Computed single-step refinement of a 67-residue minibinder against a bacterial DUF3024 domain-containing protein

The target is a DUF3024 domain-containing protein from Bacteria.

Target sequence: MPAEIAPMTDTERWVVRQAVNERYGREVEIQDVETEIRLHIDDRELTLCPGFYWTDERGCHFVLSKTGDTRYRCMFFWRIRDRFATGREEYDDIGDCVTTLLKMQADEEARRLTGEDASGNA

Starting binder sequence: GILYITFRATKKQLEELKKLVYDIFKDPKGKPRFSPNFYSVMEQIEDYIDEVKEGDEITATLKVEVN

Computed backbone of the complex, before any changes:
Amino acid sequence: MPAEIAPMTDTERWVVRQAVNERYGREVEIQDVETEIRLHIDDRELTLCPGFYWTDERGCHFVLSKTGDTRYRCMFFWRIRDRFATGREEYDDIGDCVTTLLKMQADEEARRLTGEDASGNA
Amino acid sequence: GILYITFRATKKQLEELKKLVYDIFKDPKGKPRFSPNFYSVMEQIEDYIDEVKEGDEITATLKVEVN
């Protein structure tokens, strides 16, 4: 059998739900999804990884994938073409993963509102 | 193989299609599946949305890989 990634646990779900709900001050619907990820650059096949998916009110999409026992990757995007990774390729703690994901998205959103195109009558 | 799907659409119809694509790409149990094919289809639709002018129609051709 090819290696399979174990499902998200109740604890993993709770951690992500708490972080996301606290960030937005409300209950956010988090969907279970499957993600197909190239775990290693030289892999010929993609690996099916369980994931969490949610959106915010400003059109941002968030994907957090479990890539192994206590291994996680994440991204956010407004446009599929412009997907943003966080500063680390992979995390060994889901709390660190989701917290960093949310922080990086908030920083990028703030940069877009106050960036060079917005800041100088550019 | 590769499937080419050609149709006419407005910007609004393309945006509605994006929402439907999230519903179409699912595993047999109905769980959404985010695959390279899903991302490719979404990117193509986004490109057409950027291209079509408000109030106009555009002919879109989506390249979809099928197994």

Nothing here was tested at the bench: the structures and the effects on binding are all a model's predictions.

The first step combined three replacements in the starting binder, Y22R/P32E/E46D. Were the binder to take these on, the predicted result would be a large loss of binding. In the starting design, Y22 on helix 1 packed on target Y53 and H61 and hydrogen-bonded to H61. Loop residue P32 packed on target V33, and its backbone hydrogen-bonded to the backbone of E34. On helix 2, the E46 side chain reached the backbone of target I80 and R81. The variant's modelled pose was too uncertain to show what replaced these contacts, or which replacement did the harm. The starting design remained the running best.

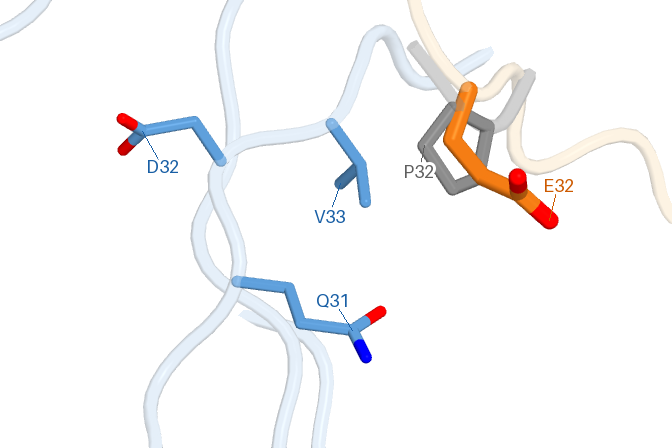
P32E, with the old side chain in gray, the new one in orange and target residues Q31, D32 and V33 in blue. Each close-up shows one of several predicted models, with close polar atoms joined by dashes; only those that persist from model to model count as bonds in the text.

The next step was D27Y/F38M: predicted binding held about steady versus the running best. Loop residue D27 had lain against target E34, an acid facing an acid; Y27 made no lasting contact. On helix 2, M38 packed on target I80, which F38 had hardly reached, but neighboring Y39 lost its packing on R83. These small exchanges may have offset one another. The variant was not carried forward.

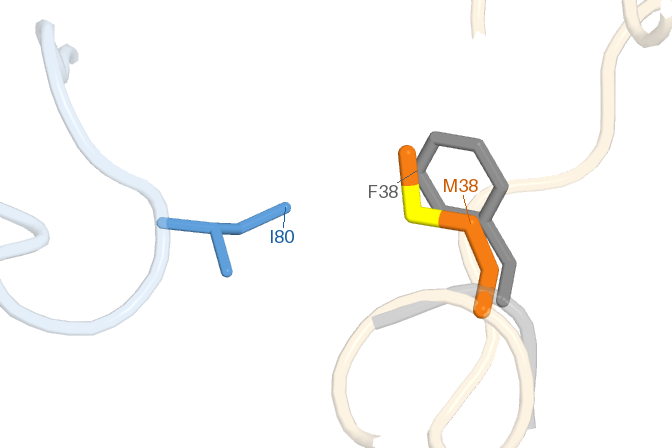
F38M on helix 2, beside target I80.

The Y22V/Y39K variant followed, and its predicted bond with the target was weaker than in the running best. V22 still packed on Y53 but lost both contacts with H61. Y39, on helix 2, had packed on target M75, I80 and R83; K39 kept only I80 and set its positive charge near that of R83. Repulsion there probably contributed, though the two replacements were not separated. The starting design stayed in place.

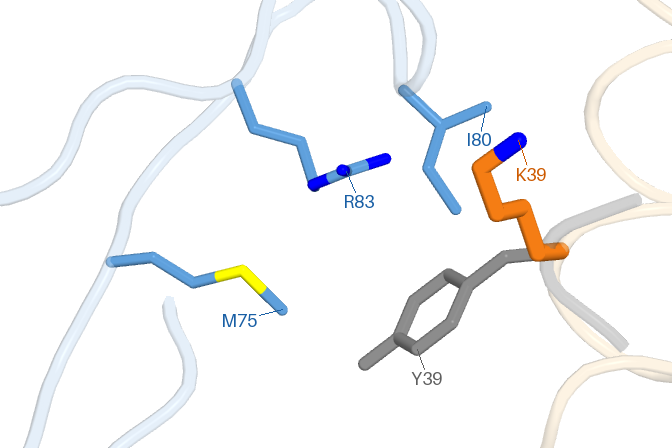
Y39K on helix 2, with target residues M75, I80 and R83.

V21L changed a helix 1 residue with no steady target contact before or after. By the model's estimate it appeared to boost binding, and it became the new running best. K26 newly packed on target Y53, P32 packed on Q31, and D27 no longer sat close to E34. Leucine is only slightly larger than valine, and these indirect shifts do not clearly explain the gain.

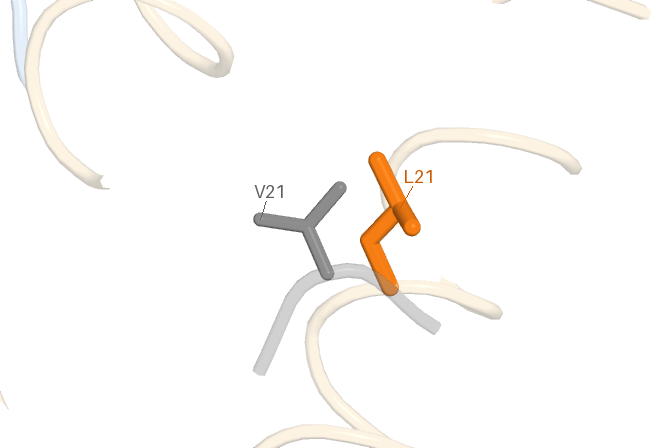
V21L on helix 1, where no target residue is close enough to be drawn.

F34L/D50E paired a loop residue with one on helix 2. If tested, it would be expected to come out far behind the running best. F34 packed on target V33, T35, Y53 and V63 while its backbone bonded to E34 and E36, and L34 kept all of these contacts. E50 likewise kept the salt bridge D50 had made with R79. Elsewhere, E46 lost its hydrogen bond to the R81 backbone, and Y39 exchanged R83 for F77. The contacts do not account for so large a drop. V21L remained the running best.

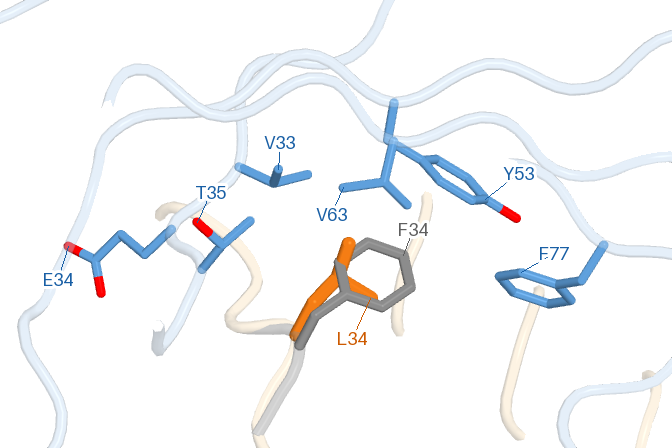
F34L in the binder loop, with target residues V33, E34, T35, Y53, V63 and F77.

Were the binder to take on E15K/Y22F/P32L, the predicted result would be an improvement in binding. K15, on helix 1, touched the target no more than E15 had. In the running best Y22 packed only on H61, whereas F22 packed on Y53, H61 and F77. L32 kept the backbone bond to E34 and packed on Y53 in place of Q31 and V33. Greater nonpolar contact may have helped, but the three replacements cannot be credited separately. All three were carried forward.

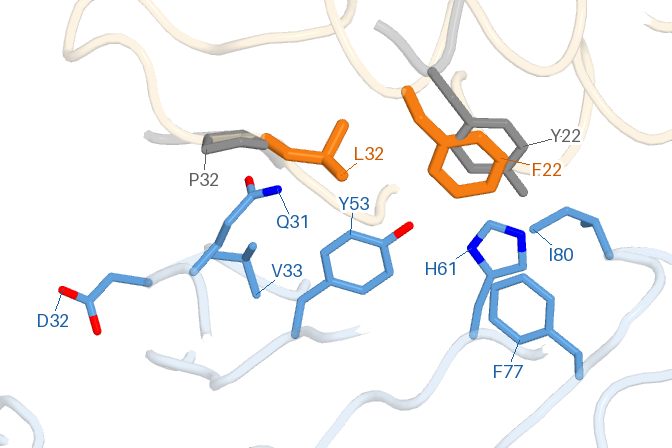
Y22F and P32L, with target residues Q31, D32, V33, Y53, H61, F77 and I80.

E46D, made alone: predicted binding deteriorated versus the running best. E46 had packed on target R79 and I80, with its side chain hydrogen-bonded to the backbone of I80 and R81. D46 formed a salt bridge with R79 but lost the rest. Aspartate has the same charge on a shorter side chain, which probably could not keep the full set of contacts. E46 was retained.

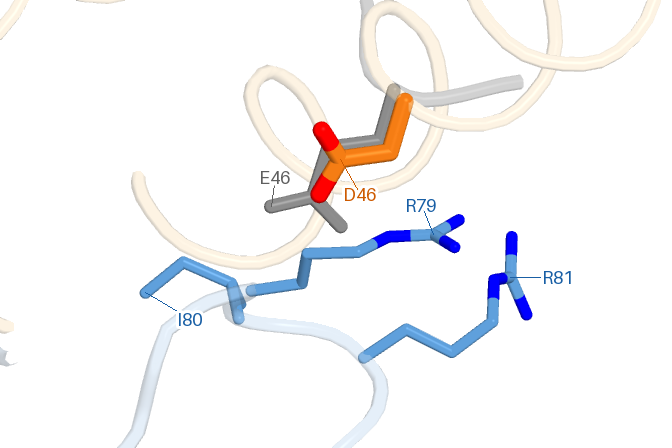
E46D on helix 2, with target residues R79, I80 and R81.

In the K18E/D47E variant, the predicted bond with the target was weaker than in the running best. K18, on helix 1, had only grazed W78 and R79, and E18 made no steady contact. On helix 2, D47 had a salt bridge with target R81, which E47 lost despite carrying the same charge. E46 and D50 picked up contacts with R81, while F22 lost F77. The extra length of glutamate may have suited this spot poorly, but the effects were not separated. The running best was unchanged.

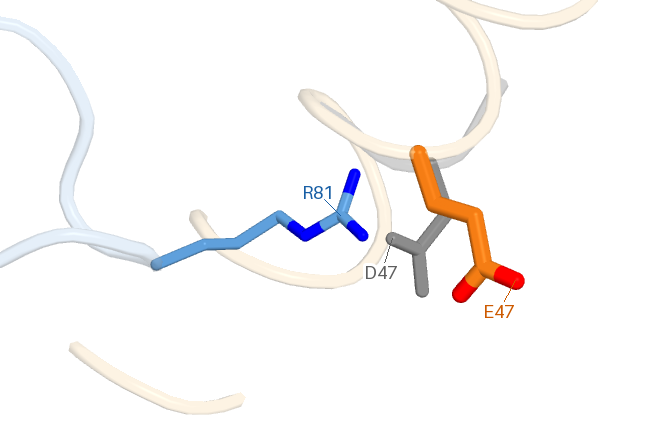
D47E on helix 2, beside target R81.

F22L was tried alone on helix 1. In the model it appeared to compromise binding severely. F22 had packed on target Y53, H61 and F77; L22 only grazed Y53. Leucine is nonpolar too, so the loss probably reflects the missing aromatic ring, which suits this aromatic part of the target. F22 stayed.

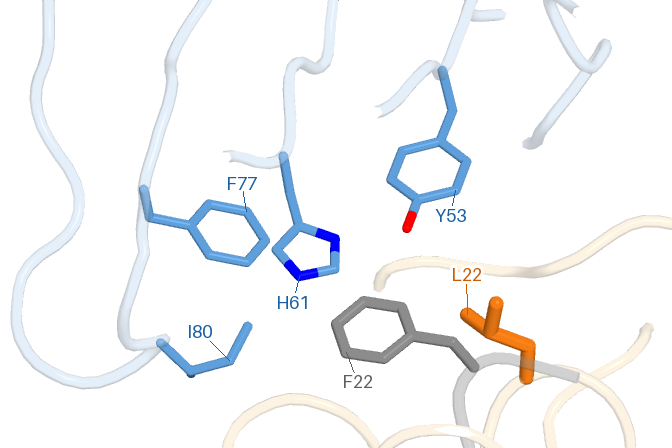
F22L on helix 1, with target residues Y53, H61, F77 and I80.

D50L replaced an acid on helix 2. If tested, it would be expected to come out behind the running best. D50 had held target R79 in a salt bridge, while L50 made only slight contact with it. E43 gained a salt bridge with R81, and F22 lost its packing on F77. An uncharged side chain cannot pair with arginine, a likely reason for the decline. D50 was kept.

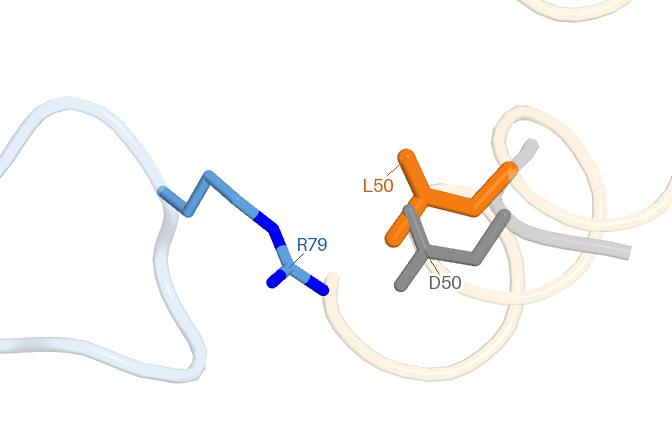
D50L on helix 2, beside target R79.

Were the binder to take on K18V/M42A, the predicted result would be a large loss of binding. K18 had only grazed W78 and R79, while M42, on helix 2, packed on target I80. The variant had no reliably modelled pose, so the loss could be neither explained by contacts nor assigned to one replacement. Neither was carried forward.

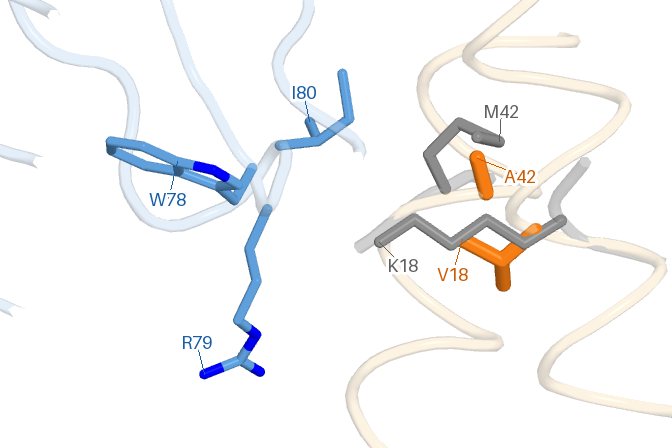
K18V and M42A, with the variant laid onto the earlier design's pose and target residues W78, R79 and I80 shown.

R33I/F34L altered two neighboring loop residues: predicted binding deteriorated greatly versus the running best. R33 had packed on target E34, E36 and L48 and formed salt bridges with both acids; I33 kept only packing on E36. L34 kept its backbone bonds but lost V33 and Y53. K31 gained a salt bridge with E34, evidently too little to compensate. Losing the positive charge of R33 beside two acids probably hurt, although F34L may have contributed. Both original residues stayed.

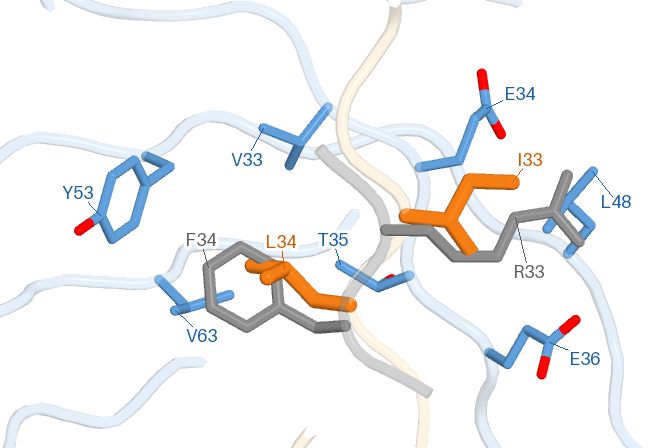
R33I and F34L, with target residues V33, E34, T35, E36, L48, Y53 and V63.

In the L32Y/Y39R variant, the predicted bond with the target was much weaker than in the running best. Y32 lost both the packing on Y53 and the backbone bond to E34. R39 kept I80 but lost M75 and R83. F25 and K26 gained contacts with Y53, but F22 lost its own. Arginine's positive charge was probably unwelcome near R83, though the share due to each replacement is unknown. The running best stood.

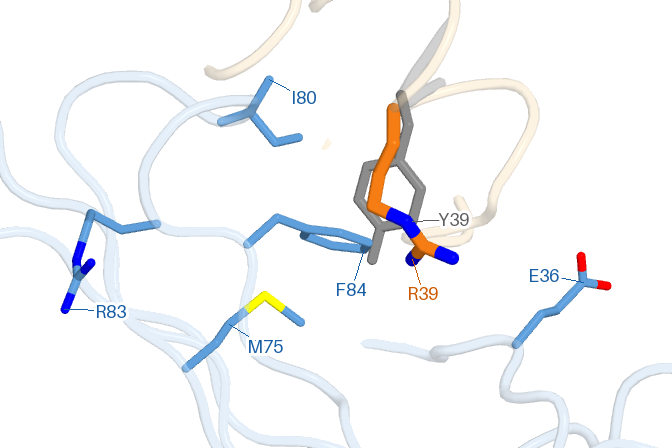
Y39R on helix 2, with target residues E36, M75, I80, R83 and F84.

L32D tested an acid alone in the loop. By the model's estimate it appeared to compromise binding severely. L32's packing on Y53 and backbone bond to E34 disappeared, and D32 lay close to target E36. R33 also lost its packing and salt bridge with E36. Repulsion between the two acids is a likely cause. L32 was retained.

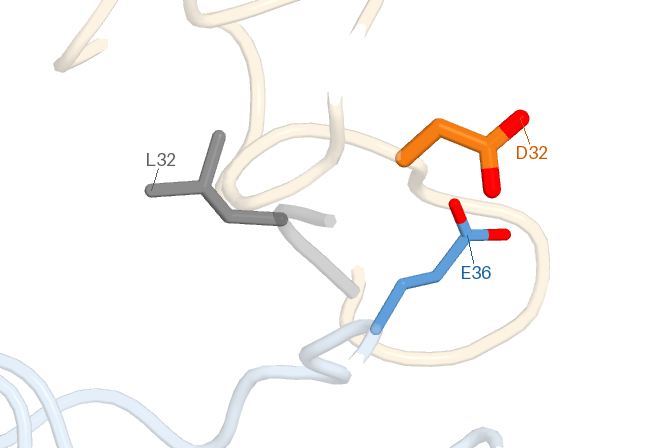
L32D, with the old binder laid onto the new pose and target residue E36 shown.

E46K reversed the charge at a helix 2 position. If tested, it would be expected to come out far behind the running best. E46 had packed on R79 and I80 and bonded to the backbone of I80 and R81. No trustworthy pose was modelled for K46, but a positive side chain near these arginines would probably be repelled. E46 stayed.

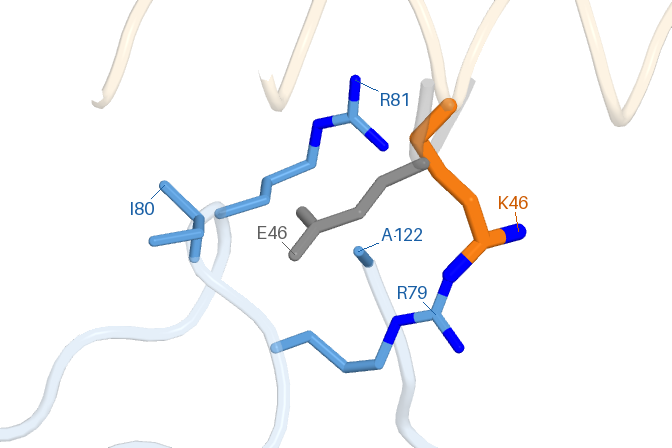
E46K on helix 2, with target residues R79, I80, R81 and A122.

Were the binder to take on L32F, the predicted result would be a loss of binding. F32 kept the backbone bond to E34 and the packing on Y53, and added packing on V33. Nearby, K31 lost its packing on E34. The contacts at position 32 itself thus give no clear reason for the decline. Leucine remained there.

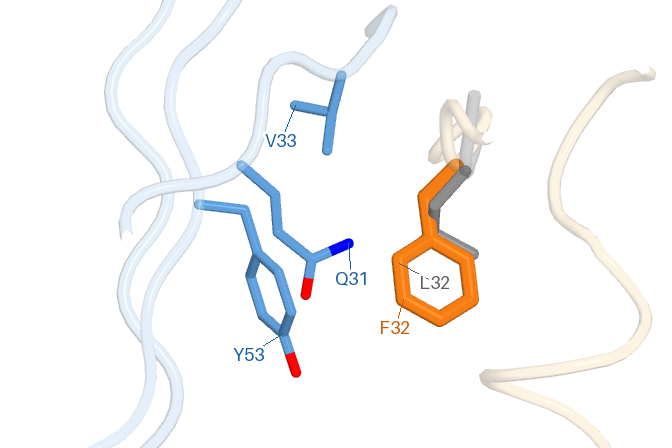
L32F in the binder loop, with target residues Q31, V33 and Y53.

F22Y/M42A paired replacements on the two helices: predicted binding improved over the running best. Y22 kept Y53 and H61 but gave up F77, and A42 still packed on I80. L32 gained packing on V33, and F38 gained packing on I80. The smaller alanine may have let F38 closer, but the pair was not separated. Both replacements were carried forward.

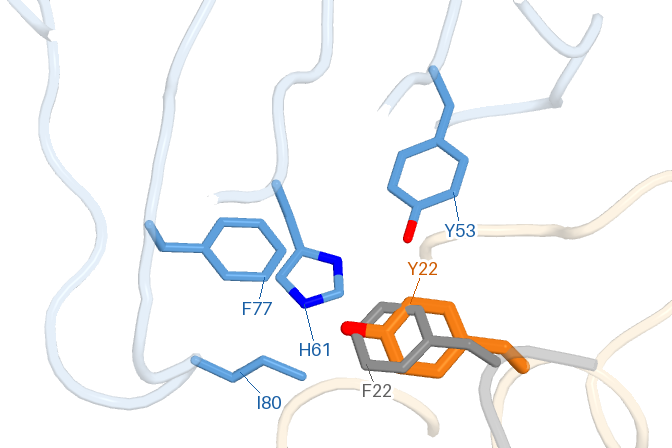
F22Y on helix 1, with target residues Y53, H61, F77 and I80.

In the K18H/Y22F/A42M variant, the predicted bond with the target was weaker than in the running best. H18 made no steady contact. F22 gained F77 and I80 but lost Y53, while M42 packed on I80 as A42 had. L32 lost V33 and F38 lost I80, although E43 gained a salt bridge with R81. Those losses may matter, but no single replacement can be blamed. The variant was set aside.

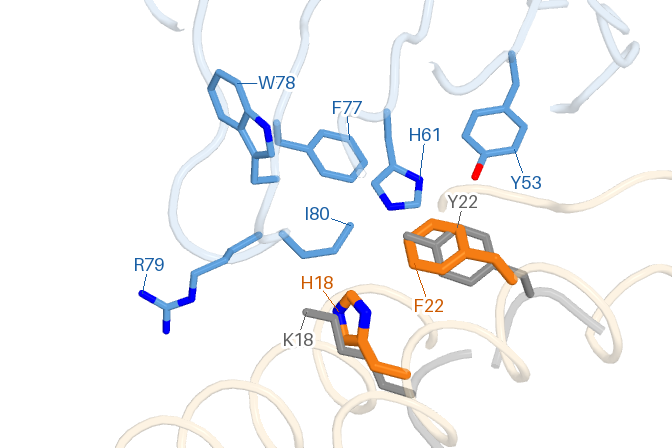
K18H and Y22F on helix 1, with target residues Y53, H61, F77, W78, R79 and I80.

The overall best was therefore the F22Y/M42A design. It differs from the starting binder by E15K, V21L, P32L and M42A, with Y22 restored, and its predicted binding is far better than the start's.

Final binder sequence: GILYITFRATKKQLKELKKLLYDIFKDPKGKLRFSPNFYSVAEQIEDYIDEVKEGDEITATLKVEVN

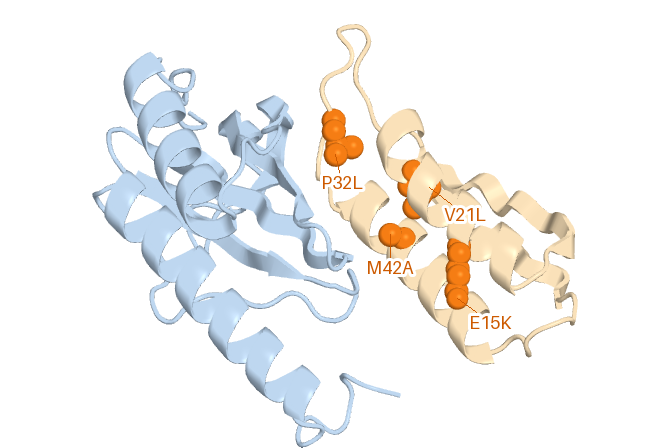
The whole final complex, with the target in pale blue, the binder in pale orange and the side chains that differ from the start as orange spheres.

Taken together, the predictions favor a binder that matches two charged regions of the target and the nonpolar surface between them. Against target E34 and E36, the loop wants positive charge, supplied by R33 with K31 nearby; acids at position 32 should be avoided. Leucine is favored there over aspartate or phenylalanine, though its advantage over proline was never isolated. F34 is best left alone, since leucine appeared only in variants with large predicted losses, always with another replacement.

Against target Y53 and H61, position 22 wants an aromatic ring. Leucine was clearly poorer than phenylalanine, but the choice between phenylalanine and tyrosine remains open. Y39 should probably stay, as lysine and arginine near R83 both accompanied losses.

Against target R79, R81 and R83, helix 2 wants acids. At position 46, glutamate is favored over both the shorter aspartate and the oppositely charged lysine. D50 is favored over leucine, and D47 is probably best kept. Alanine at position 42 appeared in both a failed and a successful combination, so its value depends on context or remains unresolved. V21L improved predicted binding without touching the target, a reminder that contacts alone do not explain every gain.